Recognition of a charged helical surface by a nanobody

A helical surface that mixes charged and nonpolar side chains sets a binder two tasks at once. It must cover the exposed hydrocarbon, and it must offer polar partners to any charges it takes out of water. The site considered here, on a stress-response A/B barrel domain-containing protein from Gammaproteobacteria, is such a surface. None of these binders has been made or assayed, and all structures and binding effects are predictions.

The target sequence is MIRHFVFVKFKDSLSDADVAEMVRLFARMADEIDEVAAFEYGPNNSTEGLTKGLEHCFNLTFATVADRDAYLPHPKHEAFKDVFVPTIADVMVFDYEVAE

The starting nanobody sequence is EVQLVESGGGLVQAGGSLRLFCAASGFDGFKRMIAWLRQAPGKRREWVADIIDESQIFYADSVKDRFTISRDNAKNTVSLQMNSLKPEDTAIYFCARPGGSDLSTNPDDDENYDYWGQGTQVTVSS

Residues are numbered sequentially along each chain, without an antibody scheme. In the starting model, binder W47, D50 and F58 surround target R24, with D50 forming a salt bridge. Binder M33, P98 and N112 meet target R28, a helical turn further on. Each mutant is made from the running best and compared with it.

K31R, in CDR1, likely makes the nanobody a tighter binder than the starting design. The lysine only grazes target D31, I33 and D34, whereas the arginine lies against target E32, and binder F30 gains contact with target D34. The broad guanidinium group may suit this acidic patch well enough to offset its proximity to the positive target K76. This mutant becomes the running best.

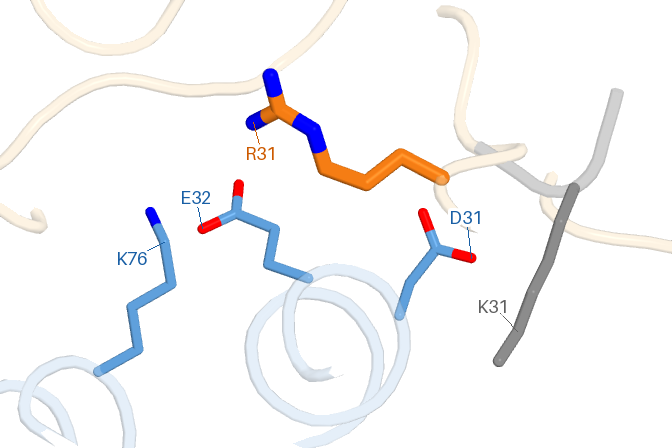
K31R near target D31, E32 and K76, with the old binder laid onto the new pose, the old side chain gray, the new one orange and target residues blue. The close-ups each come from a single predicted structure, whose polar contacts are dashed; the text goes by what most predictions agree on, which may be fewer bonds.

When D28N is introduced into the running best, predicted binding declines. Neither side chain at this CDR1 position keeps in touch with the target. Elsewhere, binder L103 gains contact with target L25, while the backbone of binder G99 loses a hydrogen bond to target R28. Removing the charge presumably acts indirectly, and the aspartate stays.

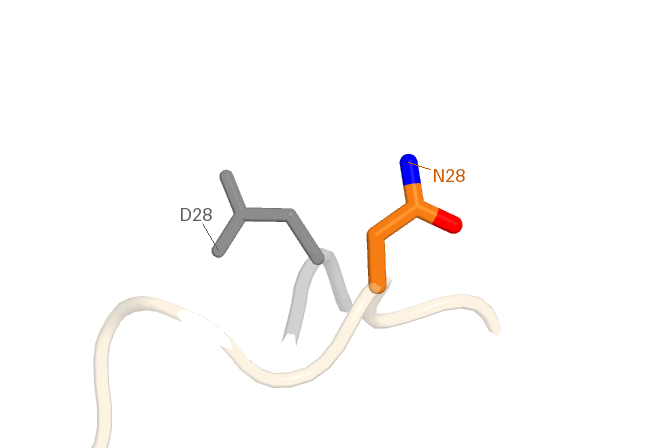
D28N, with the old binder laid onto the new pose and no target residue close enough to draw.

Once G29F is made, the binder is expected to grip the target far more loosely than the running best does. Neither residue engages the target from this CDR1 position. Binder F30, however, leaves target D34, and binder R31 trades its place by target E32 and K76 for a hydrogen bond to the backbone of target V36. Glycine, which is retained, may permit a loop shape that phenylalanine cannot adopt.

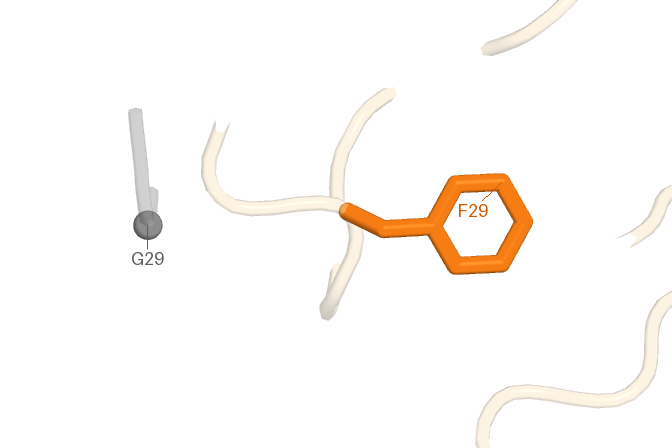
G29F, with the old binder overlaid on the new pose and no target residue in drawing range.

Consider L103F, in CDR3, which is predicted to improve binding. The leucine touches target R28 and F80; the phenylalanine keeps both and also reaches M29, K76 and A79. New hydrogen bonds join the binder D102 backbone to target R28, and binder Y113 to target R24. The larger, flat ring probably fills the space between the target's helices more completely. The running best is now K31R+L103F.

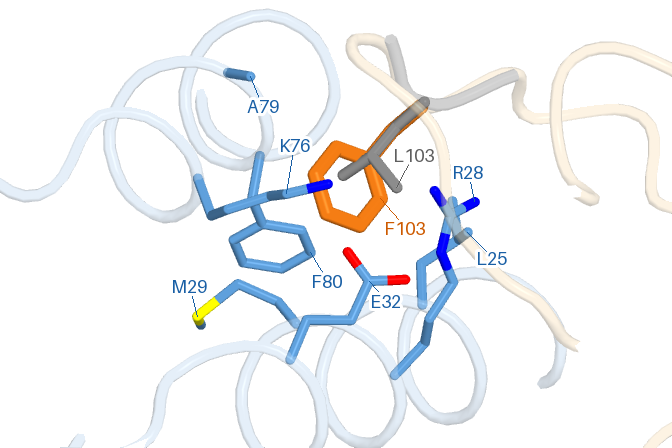
L103F among target L25, R28, M29, E32, K76, A79 and F80.

M33D likely makes the nanobody a much looser binder than the running best. This CDR1 methionine rests against target R28 while its backbone forms a hydrogen bond to target D31. Aspartate loses both interactions and brings a negative charge near that of D31; binder F30 also parts from target E32. Repulsion and lost packing are plausible causes, and methionine is kept.

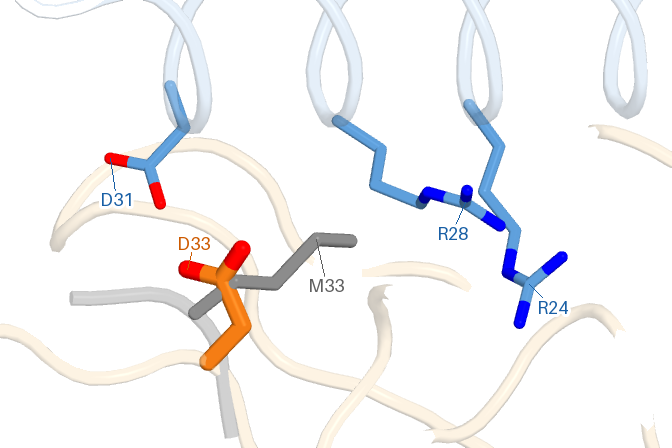
M33D beside target R24, R28 and D31.

When I34M is introduced into the running best, modelled binding declines sharply. This CDR1 position has no lasting contact with the target in either form, yet binder F30 loses target E32 and D34, and binder R31 loses E32. The branched isoleucine may brace the loop from within the nanobody, and it remains in place.

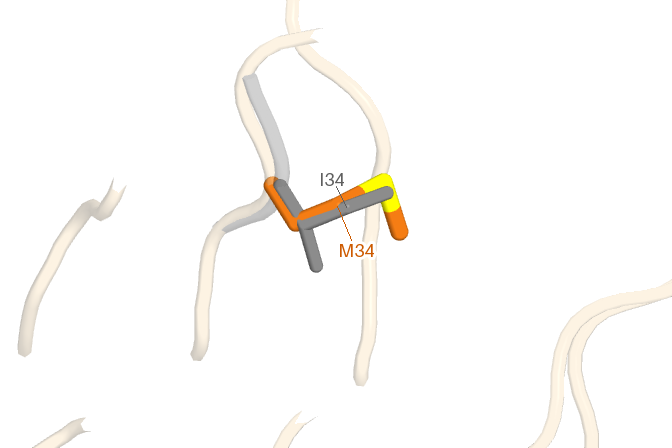
I34M, with no target residue near enough to draw.

Once S104H is made, the binder is predicted to hold the target more loosely. The CDR3 serine brushes target E21 and L25, and the histidine only brushes target R28. Packing is lost between binder T105 and target M22, binder D50 and target R24, and binder F30 and target E32. The ring may unsettle the interface without finding a useful place of its own, and the substitution is dropped.

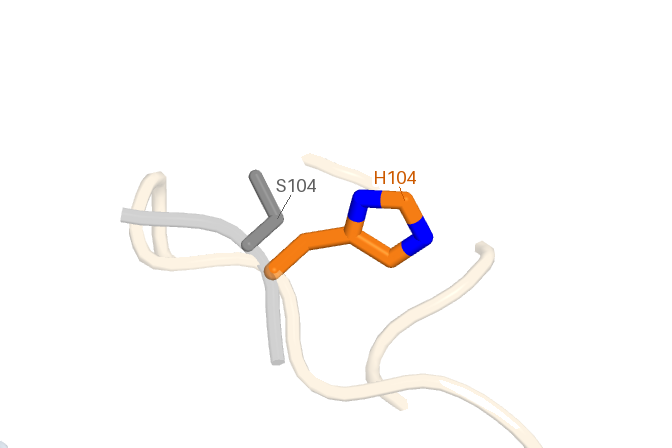
S104H, with the old binder laid onto the new pose and no target residue close enough to show.

Consider I52V, in CDR2, which leaves computed binding about where it is. Isoleucine lies against target A27 and D31, while the shorter valine scarcely reaches D31. Binder M33 gains packing against that aspartate, which may compensate. The running best keeps isoleucine.

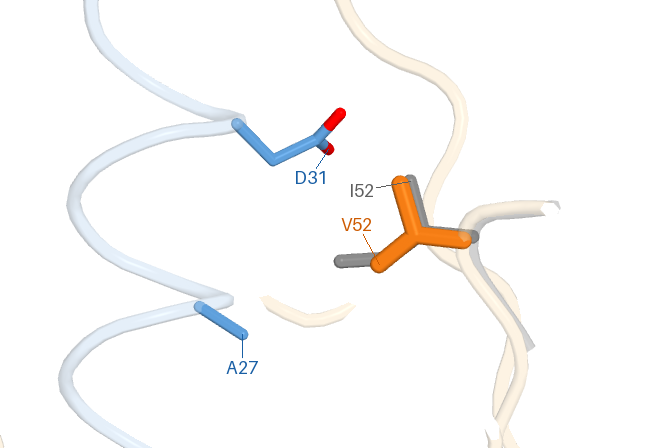
I52V beside target A27 and D31.

T105Y likely makes the nanobody a far looser binder. The CDR3 threonine sits against target M22, whereas the tyrosine meets target V83 instead, and binder F30 loses contact with target E32. A large aromatic group may fit poorly where the compact threonine lies. The running best is unchanged.

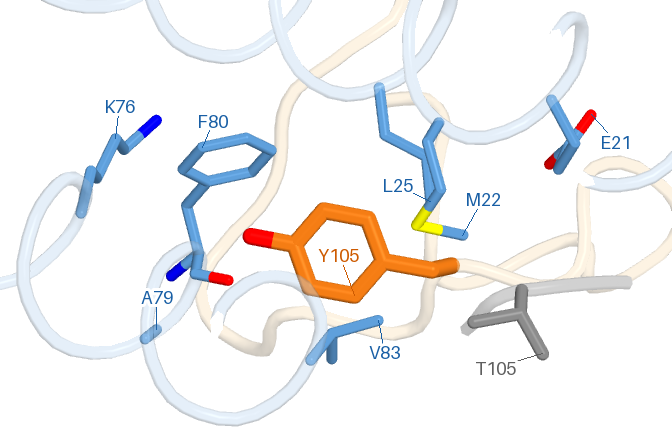
T105Y among target E21, M22, L25, K76, A79, F80 and V83.

When Q56I is introduced into CDR2, binding is expected to decline. Glutamine lies against F39 on a target strand, but isoleucine makes only glancing contact with target A27 and F39. Binder F30 again separates from target E32. The longer, unbranched glutamine seems better able to reach the strand, and it stays.

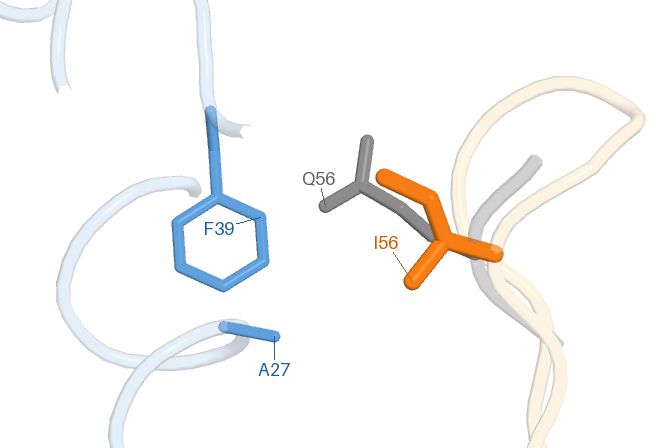
Q56I beside target A27 and F39.

Once M33W is made, the modelled binder grips the target far more loosely than the running best does. Tryptophan keeps contact with target R28 and adds R24 and A27, and binder R97 gains a salt bridge to target D31. However, binder positions 32 and 33 lose their backbone hydrogen bonds to D31, and binder F30 leaves target E32 and D34. Together with M33D, this suggests that the position favors a flexible, uncharged side chain of moderate size. Methionine is retained.

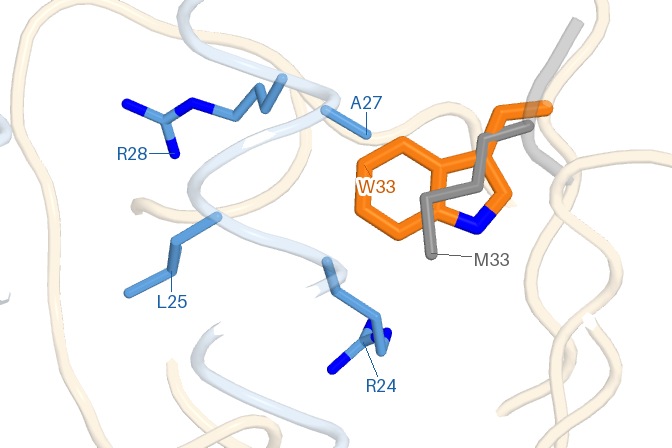
M33W near target R24, L25, A27 and R28, with the old binder laid onto the new pose.

Consider R31V, which is predicted to worsen binding greatly. Arginine rests on target E32, whereas valine finds no regular partner. Binder F30 loses target E32 and D34, and the binder R32 backbone loses its hydrogen bond to target D31. New contacts from binder M33 to target D31 and from binder Q56 to target Y41 apparently cannot compensate. Since arginine also surpasses lysine here, reach and shape probably matter beyond charge alone, and it is kept.

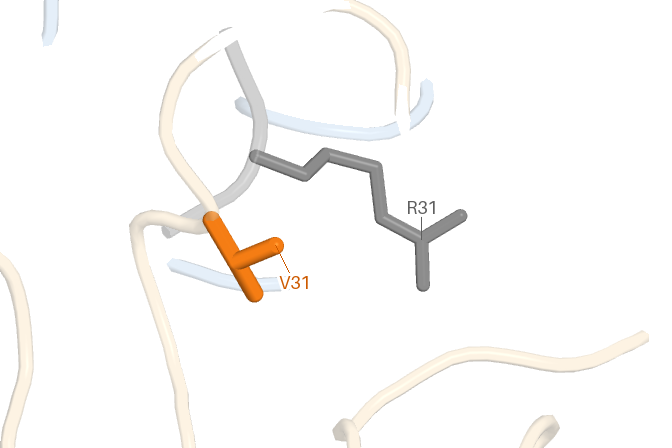
R31V, with the old binder overlaid on the new pose and no target residue near enough to draw.

Y113Q, in CDR3, likely makes the nanobody a much looser binder. The tyrosine's hydrogen bond to target R24 gives way to one from glutamine to target R28, and the nanobody shifts on the target. Binder R32, M33 and R97 gain interactions with target D31, but binder F30 and R31 lose target E32, and F30 also loses target D34. The tyrosine may help set the binder's orientation, and it remains.

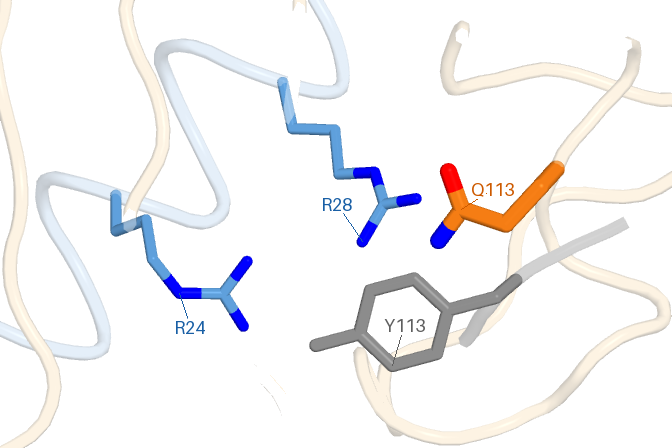
Y113Q beside target R24 and R28.

When F58M is introduced into the running best, predicted binding falls steeply. The CDR2 phenylalanine covers target V23, R24 and A27. Methionine keeps R24 and reaches target A20 but gives up V23 and A27, and binder F30 loses target E32. A rigid ring probably covers this stretch of helix better than a flexible chain does, and the substitution is not carried forward.

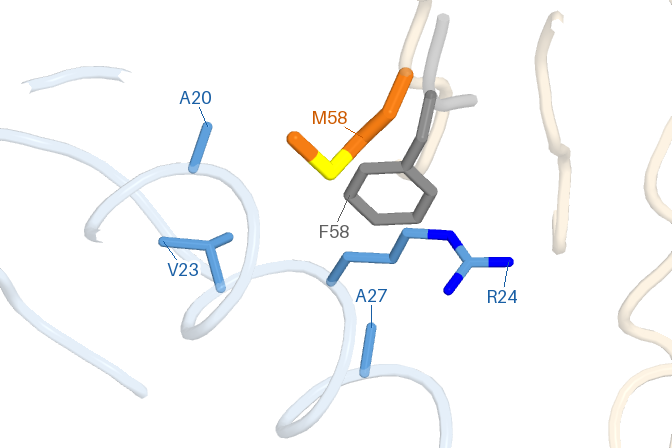
F58M beside target A20, V23, R24 and A27.

Once T105F is made, the binder is expected to grip the target more loosely. Phenylalanine preserves the threonine's contact with target M22 and adds target D18, E21 and V83, so the contacts alone do not explain the loss. As with tyrosine, where the predicted penalty is larger, bulk may strain the loop. Threonine stays.

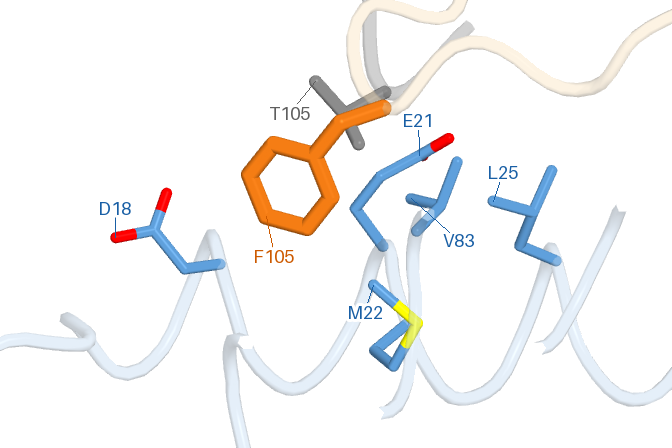
T105F among target D18, E21, M22, L25 and V83.

Consider D102S, in CDR3, which tends to leave predicted binding alone. Both residues form a hydrogen bond to target R28 through the backbone, which probably explains why the side chain and its charge matter little. The running best keeps aspartate.

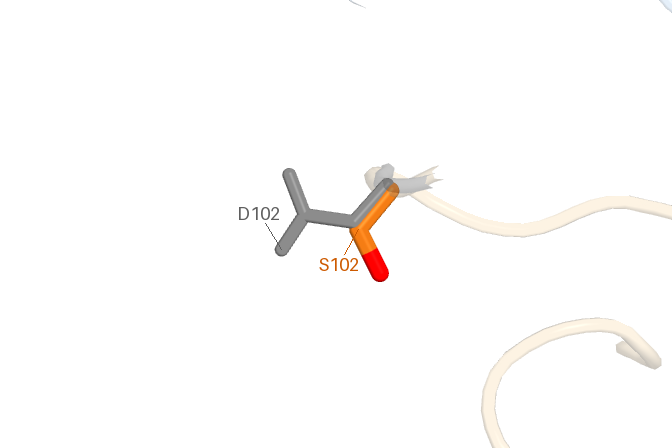
D102S, with no target residue close enough to draw.

The best design overall is K31R+L103F, which is predicted to bind far better than the starting nanobody and has a confidently modelled interface.

Its sequence is EVQLVESGGGLVQAGGSLRLFCAASGFDGFRRMIAWLRQAPGKRREWVADIIDESQIFYADSVKDRFTISRDNAKNTVSLQMNSLKPEDTAIYFCARPGGSDFSTNPDDDENYDYWGQGTQVTVSS

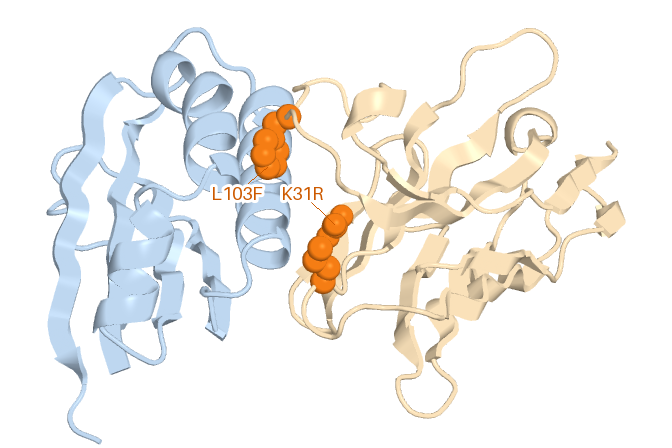
The whole final complex, with the target pale blue, the binder pale orange and the side chains changed by K31R+L103F as orange spheres.

The predictions favor a binder that gives target R24 and R28 both nonpolar cover and polar partners. Binder W47 and F58 cover R24, while D50 supplies a salt bridge and Y113 a hydrogen bond. Binder M33, P98 and F103 cover R28, which forms hydrogen bonds with binder N112 and the backbones of G99 and D102. Aromatic rings are favored at binder position 103, between the helices, and at 58 and 113. Arginine is favored at 31, where it and F30 meet the acidic patch around target E32, and glutamine at 56, facing target F39.

The models tolerate valine at binder position 52 and serine at 102, without gain. They disfavor an acid or a bulky ring at 33, and rings at 104 and 105, even when these touch more of the target. They also favor keeping binder D28, G29 and I34, which make no lasting contact themselves but appear to hold the contacting residues in place.